# Reviewing a helical minibinder against PAI 2

A tryptophan sits in a loop at one edge of this site, beside helices that carry both nonpolar and polar side chains. It belongs to the target, protease synthase and sporulation protein PAI 2 from Pseudoalteromonas. All structures and outcomes here were computed, and none was tested experimentally.

Target sequence: MSYPRNYYIESNPNILSSVITKHPLATLTVIQEGKIKTVFVPLTLSDDHAYLLGHATKDNPIFHTGGVIQAVFHCEDHYLSPTVIPAIKLPTWLYANVIVEGELALIATDDEKYASIQAQITHFEQFSNSDWQLDSVPANQRQSLFNAINFFKIKINTMHGAFKLSQNQSSDIREKIRTHLTSSKTMLASYVC

Starting binder: SSSSRLKFLLFQMFGGASVEALRELLDEIMDDFDKKNPDASDEERREFREDLEEVLDDFARSQ

Here is the predicted structure of the unmutated complex.
Amino acid sequence: MSYPRNYYIESNPNILSSVITKHPLATLTVIQEGKIKTVFVPLTLSDDHAYLLGHATKDNPIFHTGGVIQAVFHCEDHYLSPTVIPAIKLPTWLYANVIVEGELALIATDDEKYASIQAQITHFEQFSNSDWQLDSVPANQRQSLFNAINFFKIKINTMHGAFKLSQNQSSDIREKIRTHLTSSKTMLASYVC
Amino acid sequence: SSSSRLKFLLFQMFGGASVEALRELLDEIMDDFDKKNPDASDEERREFREDLEEVLDDFARSQ
């Protein structure tokens, strides 16, 4: 009935939010006049985890649809060969992706735009330990910057992970896979149970 | 500095735009600023436009 199989579906909200937080550049897909449009936009979870927050230029095709949108967040992928771990017997691709379906709406007020961009700066600057402050830009300049683009939120209707990490293998094989992924310096290692 | 902080915000907001799209956005930004700040000094307007044009130049170099 479902694809992928149930043990490939990740539903733990802490694991899903971890992928979004660490890999915020989303693949966004919409249908515009019968055609599939794909764009790439960094997104940030709202504090209540009910929304994905972003911004884009006004000509972006995500703004010319009926509001229904898919967002996919990608952890790294990794090819695994039985020449590395003979017990797996067949080659496979390992991956961990989070798939969101939702509805896009514009953020209209300057206060909401400020909050949205501040949340994104806080999110992305955690990677660099920055203490950059948004209020160091004069408010009249900020307002004109904000008016030049669209700020948006995606209401999350469904969210799940599509994780293929050899979950159907024995604990011994999964430990060998985890060790290999760690030595290959892939973030997938942290998701192998 | 205020100039480097403005550049940071602009790259955060507009980093995915083409050079041509960014130039049009910078003109739109200045038009909106002038409309909403009729009492801004000539120096304030000039400084803001110069900062925006510097961001455009930096963005073009990063292409």
């Amino acid at each position: 009935m479902s694809y992928p199989r149930n043990y490939y579906i990740e539903s733990n909200p802490n694991i899903l939010s971890s992928v979004i937080t660490k890999h915020p550049l989303a693949t966004l897909t919409v249908i515009q006049e019968g055609k599939i449009k794909t764009v790439f936009v960094p997104l940030t979870l709202s504090d209540d985890h009910a929304y994905l927050l972003g911004h884009a230029t006004k000509d972006n095709p995500i703004f010319h649809t009926g509001g229904v949108i898919q967002a996919v967040f990608h952890c790294e992928d990794h090819y695994l060969s039985p020449t590395v771990i003979p017990a797996i017997k067949l080659p496979t691709w390992l991956y961990a992706n989070v798939i969101v379906e939702g509805e896009l709406a514009l953020i209209a007020t300057d206060d909401e735009k400020y909050a949205s961009i501040q949340a994104q700066i806080t999110h992305f600057e955690q990677f660099s330990n920055s203490d950059w402050q948004l209020d160091s830009v004069p408010a009249n300049q900020r307002q004109s910057l904000f008016n030049a683009i669209n700020f948006f939120k995606i209401k999350i209707n469904t969210m799940h992970g599509a994780f293929k990490l050899s979950q159907n293998q024995s604990s011994d094989i999964r430990e060998k896979i985890r060790t290999h992924l760690t030595s290959s310096k892939t973030m997938l290692a942290s998701y192998v149970c | 500095s205020s100039s480097s902080r403005l550049k940071f915000l602009l790259f955060q907001m507009f980093g995915g735009a083409s050079v041509e799209a960014l130039r049009e956005l910078l003109d739109e930004i200045m038009d909106d600023f002038d409309k909403k700040n009729p009492d801004a000094s000539d120096e304030e307007r000039r400084e803001f436009r110069e900062d925006l044009e510097e961001v455009l130049d930096d963005f073009a170099r990063s292409q």

The binder had 63 residues, so any higher number belongs to the target. Its first helix lay against the target's Trp132, Ile121 and Leu145, its second ran along Asn140 to Ala148, and its third reached Asn140 and Gln141. Each variant was made from, and compared with, the working design, the best up to that point.

## Gln12 to Phe

Gln12, in the binder's first helix, touched the target's Ile121 and made a backbone hydrogen bond to its His55. Swapping in Phe increased predicted affinity greatly, and the variant became the working design. The ring lay against Ile117, Gln120, Ile121 and Phe124, and binder Arg5 gained a backbone hydrogen bond to Trp132. Covering this largely nonpolar patch probably outweighed the lost His55 bond.

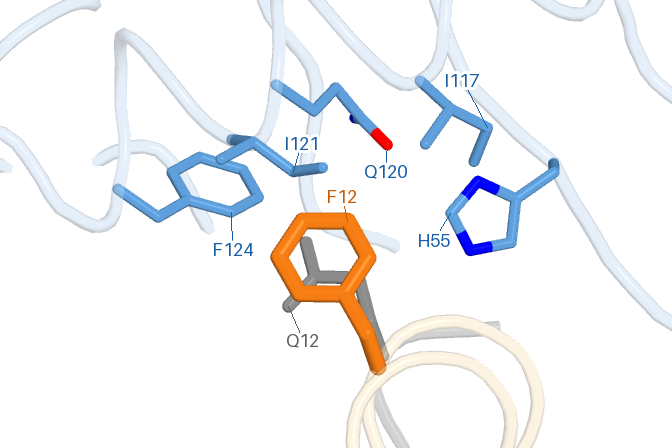
Gln12 to Phe, with the old side chain gray, the new one orange, and target His55, Ile117, Gln120, Ile121 and Phe124 blue. The close-ups each come from a single predicted structure, whose polar contacts are dashed; the description keeps to bonds found in a majority of the models.

## Arg5 to Asn

Near the start of that helix, Arg5 rested on Trp132 and Ser136, its backbone bonded to the former. Asn left predicted affinity about the same and was not kept. It hydrogen-bonded to Trp132 and still touched Ser136, suggesting that a short polar residue could stand in here.

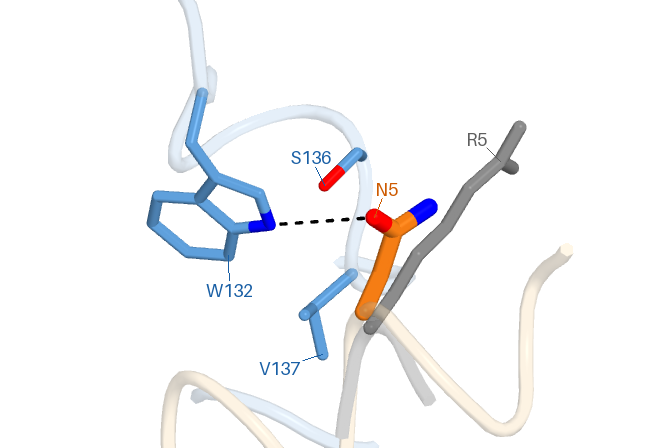
Arg5 to Asn beside target Trp132, Ser136 and Val137.

## Leu6 to Phe

The binder's Leu6 only grazed Val137 and Leu145. The calculation strongly disfavored Phe there. The ring made fuller contact with both, but binder Arg5 lost its bond to Trp132, Leu9 left Trp132, and Met13 traded Phe151 for Ile117. The added bulk may have shifted the first helix.

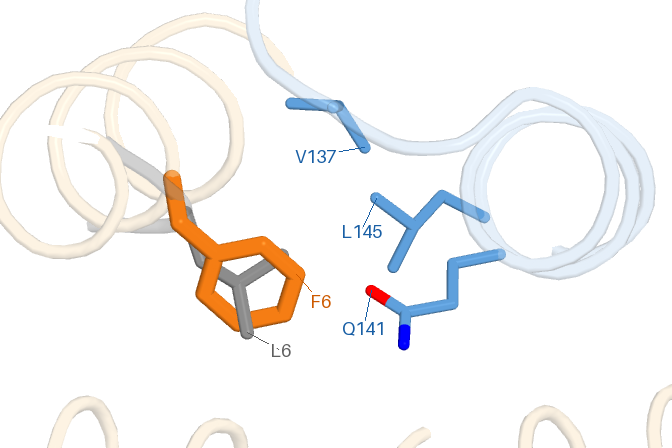
Leu6 to Phe near target Val137, Gln141 and Leu145.

## Phe14 to Trp and Asp32 to Tyr

Binder Phe14 touched Ile149, while Asp32, in the second helix, hydrogen-bonded to Ser144 and Asn147. Replacing them with Trp and Tyr was predicted to weaken binding. Trp14 added Leu145 and Ala148 and Tyr32 added Gln143, but the aspartate's hydrogen bonds vanished. Their loss may have mattered, although neither swap was tried alone.

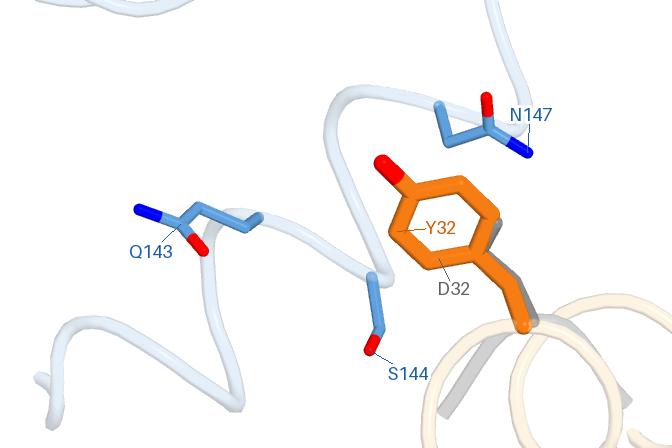
Asp32 to Tyr with target Gln143, Ser144 and Asn147.

## Phe8 to His

Phe8, in the binder's first helix, lay against Glu125 and Trp132. With His, predicted affinity decreased sharply. His8 hydrogen-bonded to Glu125 and stayed on Trp132, while binder Arg5 lost its backbone bond. The new polar contact apparently could not replace the packing of a larger, nonpolar ring.

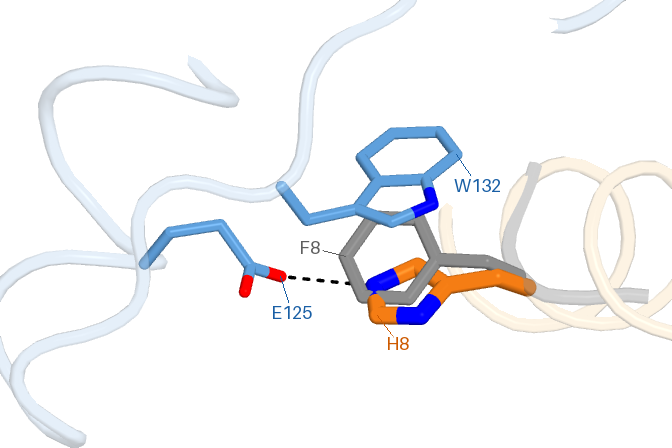
Phe8 to His beside target Glu125 and Trp132.

## Arg5 to Gln and Asn37 to Tyr

This variant put Gln in place of binder Arg5, which touched Trp132 and Ser136, and Tyr in place of the loop residue Asn37, which touched Asn140. The pair was expected to reduce affinity. Gln5 kept the backbone bond to Trp132 and added another hydrogen bond to it, while Tyr37 kept Asn140 and bonded to Gln143. These contacts did not explain the decline.

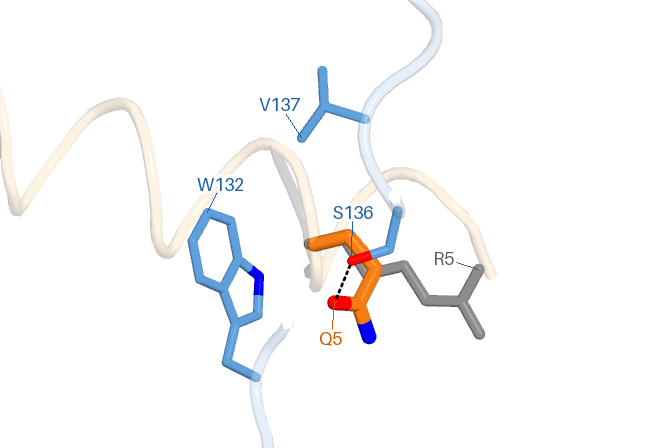
Arg5 to Gln near target Trp132, Ser136 and Val137.

## Phe33 to Tyr

In the binder's second helix, Phe33 rested on Asn140 and Gln141 and made a backbone hydrogen bond to Ser144. The calculation was indifferent to Tyr, so Phe stayed. Tyr33 kept the same contacts, and its hydroxyl seemed to add little.

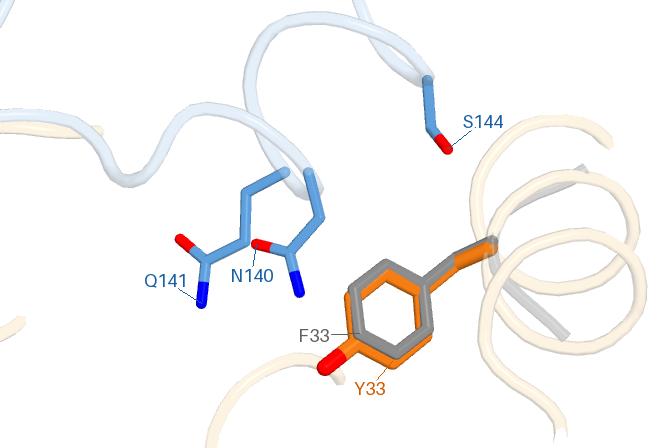
Phe33 to Tyr with target Asn140, Gln141 and Ser144.

## Phe8 to His and Met13 to Leu

Binder Phe8 touched Glu125 and Trp132, and Met13 sat among Leu145, Phe146, Ile149 and Phe151, with a backbone bond to target His55. Swapping them for His and Leu was disfavored by the calculation. His8 again bonded to Glu125. Leu13 touched target His55, Ile117, Leu145 and Phe146 but lacked the backbone bond. The decline was smaller than with His8 alone, so Leu may have partly compensated in this setting.

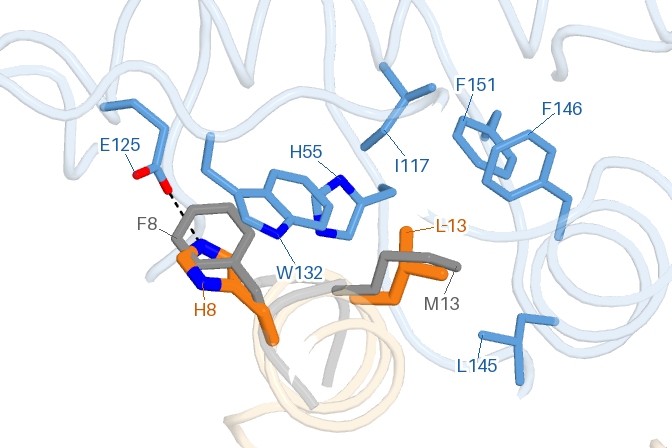
Met13 to Leu and Phe8 to His among target His55, Ile117, Glu125, Trp132, Leu145 and Phe146.

## Arg5 to Lys and Asp32 to Arg

Binder Arg5, bonded to Trp132, became Lys, and Asp32, bonded to Ser144 and Asn147, became Arg. Together they were predicted to weaken binding greatly. Lys5 kept only Ser136. Arg32 bonded to the backbone of Asn147 but brought its positive charge close to target Lys58. Repulsion and the loss of Trp132 were both plausible causes.

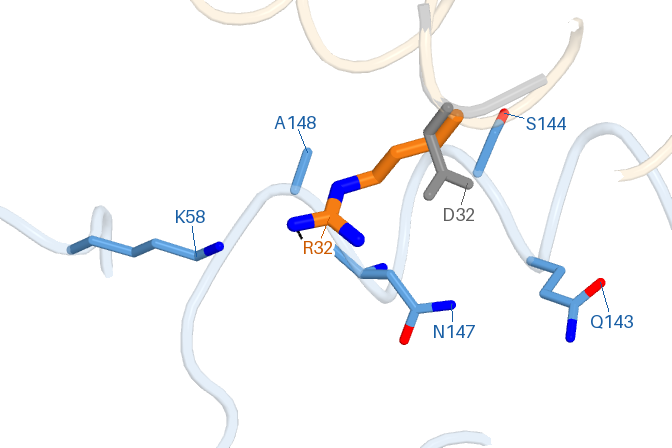
Asp32 to Arg near target Lys58, Ser144 and Asn147.

## Ile29 to Asn

Ile29, in the binder's second helix, nestled against Ser144, Leu145 and Ala148. Asn was heavily disfavored by the calculation. The binder could no longer be placed reliably, leaving its contacts unknown. An amide probably suited this mostly nonpolar spot poorly.

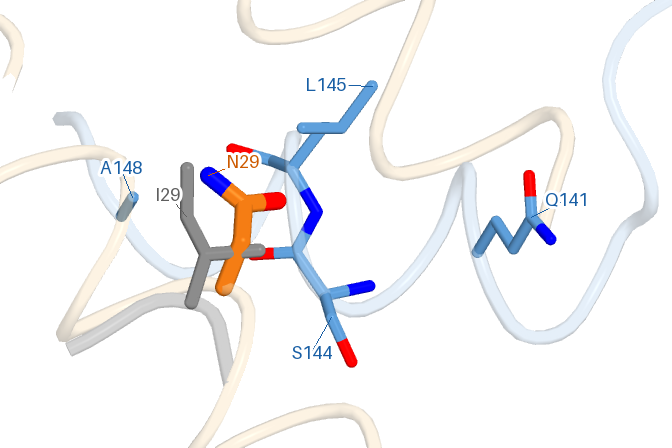
Ile29 to Asn, laid onto the earlier design's pose, with target Ser144, Leu145 and Ala148.

## Leu9 to Tyr and Leu52 to Val

Binder Leu9 fitted among Trp132, Leu134, Val137 and Leu145, whereas Leu52, in the third helix, only brushed Leu145. With Tyr and Val in their places, predicted affinity decreased steeply. No dependable binding arrangement emerged. Tyr may have crowded the pocket, though Val could also have disturbed the binder's own packing.

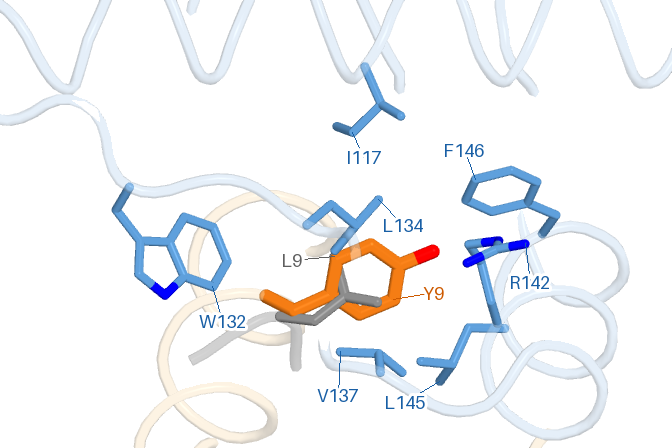
Leu9 to Tyr among target Trp132, Leu134, Val137 and Leu145.

## Arg5 to Val and Phe8 to Leu

Binder Arg5 and Phe8 both touched Trp132, and also reached Ser136 and Glu125 respectively. Swapping them for Val and Leu was expected to reduce affinity greatly. Val5 touched only Val137, Leu8 touched only Trp132, and binder Leu9 lost both. The fit around the tryptophan seemed to loosen, though neither swap could be singled out.

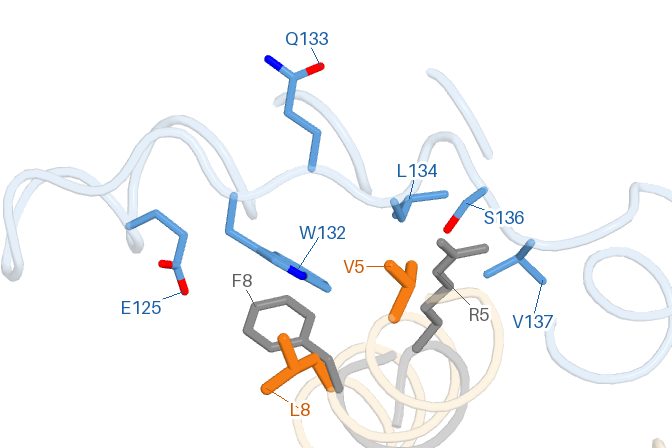
Arg5 to Val and Phe8 to Leu with target Glu125, Trp132, Ser136 and Val137.

## Arg5 to Asn and Ala17 to Leu

Binder Arg5, on Trp132 and Ser136, became Asn, and Ala17, a loop residue without lasting target contact, became Leu. The pair was predicted to strengthen binding, and both swaps joined Phe12 in the working design. Asn5 hydrogen-bonded to Trp132 and the backbone of Ser136, while Leu17 reached target Thr57. Since Asn5 alone had been neutral, the gain probably came from Leu17, by itself or in concert with Asn5.

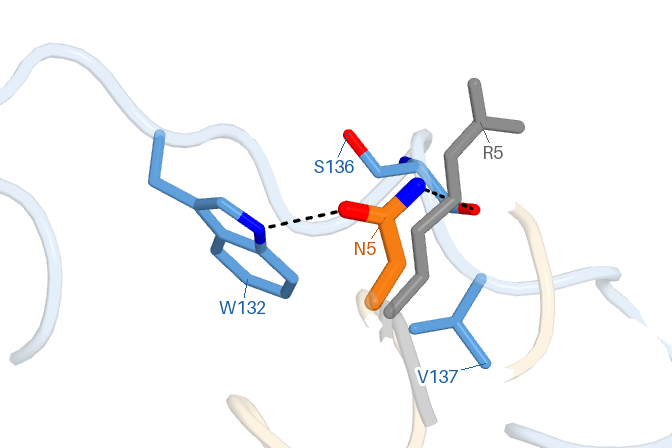
Arg5 to Asn with target Trp132, Ser136 and Val137.

## Met13 to Phe

Binder Met13 now touched target His55, Ile117 and Leu145, retaining its backbone bond to His55. Predicted affinity decreased with Phe. The ring added Phe146, Ile149 and Phe151, but the bond disappeared. A rigid ring may have fitted less comfortably than flexible Met despite its wider contact.

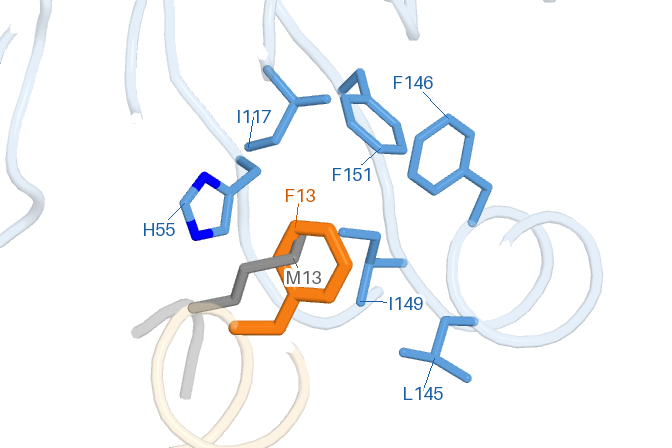
Met13 to Phe among target His55, Ile117, Leu145, Phe146, Ile149 and Phe151.

## Phe33 to Tyr, revisited

Binder Phe33 still lay on Asn140 and Gln141, its backbone bonded to Ser144. Tyr made no appreciable difference to predicted affinity and was not adopted. Its contacts were unchanged, while a hydrogen bond to Asn140 passed from binder Glu44 to Asn37, perhaps an even trade.

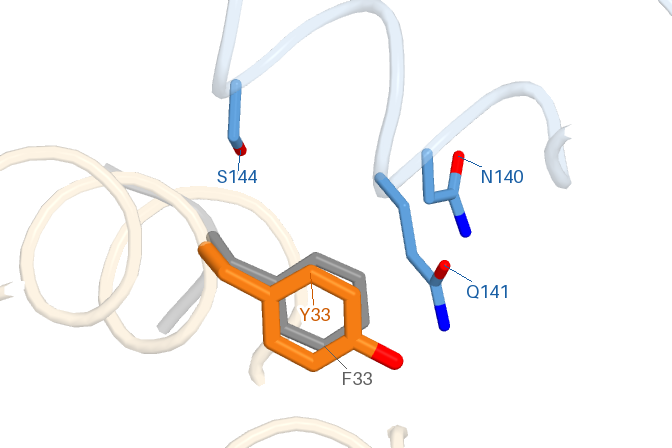
Phe33 to Tyr beside target Asn140, Gln141 and Ser144.

## Met13 to Leu

Leu alone replaced binder Met13, which touched target His55, Ile117 and Leu145. The calculation disfavored the swap. Leu13 kept those neighbors but lost the backbone bond to His55, suggesting that its branched shape altered how the helix sat.

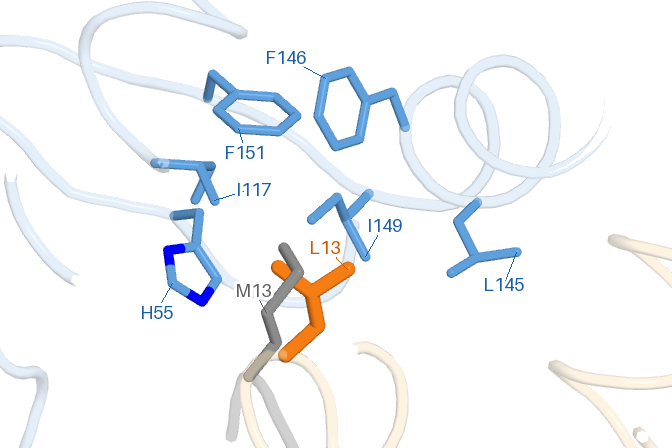
Met13 to Leu near target His55, Ile117 and Leu145.

## Phe8 to His and Met13 to Ile

Binder Phe8, on Glu125 and Trp132, became His, and Met13, on target His55, Ile117 and Leu145, became Ile. This was expected to reduce affinity. His8 bonded to Glu125, while Ile13 touched Ile117, Phe146 and Ile149 and lost His55 entirely. Either swap could have contributed.

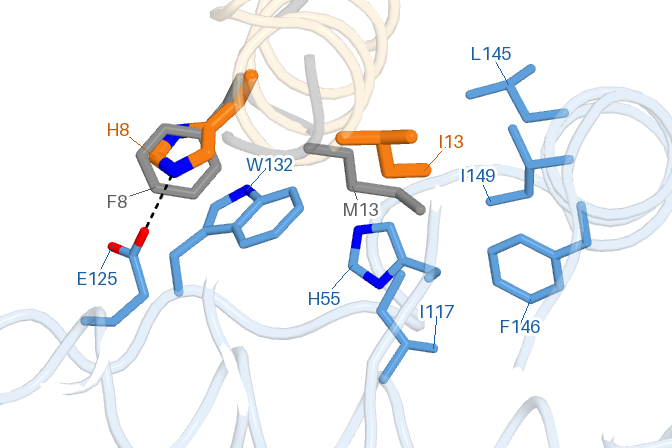
Met13 to Ile and Phe8 to His with target His55, Ile117, Glu125, Trp132, Phe146 and Ile149.

## Gln12 to Phe, Arg5 to Asn and Ala17 to Leu together

The best design carried these swaps. The calculation strongly favored it over the start and modelled its interface with confidence.

Final binder: SSSSNLKFLLFFMFGGLSVEALRELLDEIMDDFDKKNPDASDEERREFREDLEEVLDDFARSQ

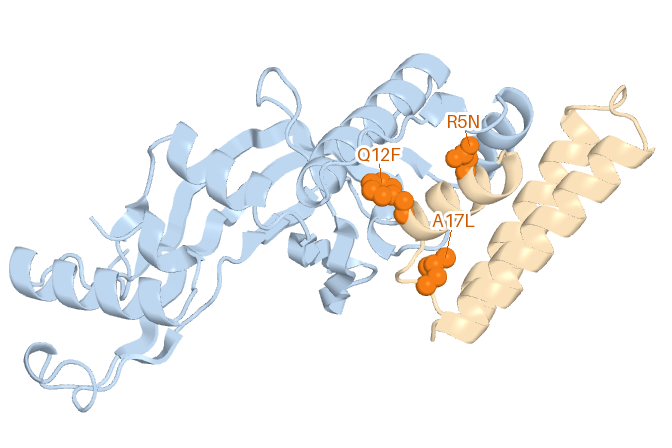
The final complex, with the target pale blue, the binder pale orange, and side chains that differ from the start as orange spheres.

On the binder's first helix, the predictions favored Phe12 over the target's Ile121 and Phe124, the largest gain seen, with Phe8 and Leu9 against Trp132. Position 5 accepted Arg or Asn, each bonded to that tryptophan. Flexible Met was preferred at 13, where every replacement lost the backbone bond to target His55, and Leu17 appeared useful against target Thr57.

On the second helix, they favored nonpolar Ile29 against Leu145 and accepted either Phe or Tyr at 33. Designs keeping Asp32 bonded to Ser144 and Asn147 also fared better, though that position changed only in paired swaps.

The predictions argued against Phe at binder position 6, His at 8 and Asn at 29, and less certainly against Tyr at 9 or a positive charge near target Lys58. Added contacts often accompanied lower predicted affinity, and the favored variants extended nonpolar coverage while preserving the fit around the target's Trp132 and Leu145.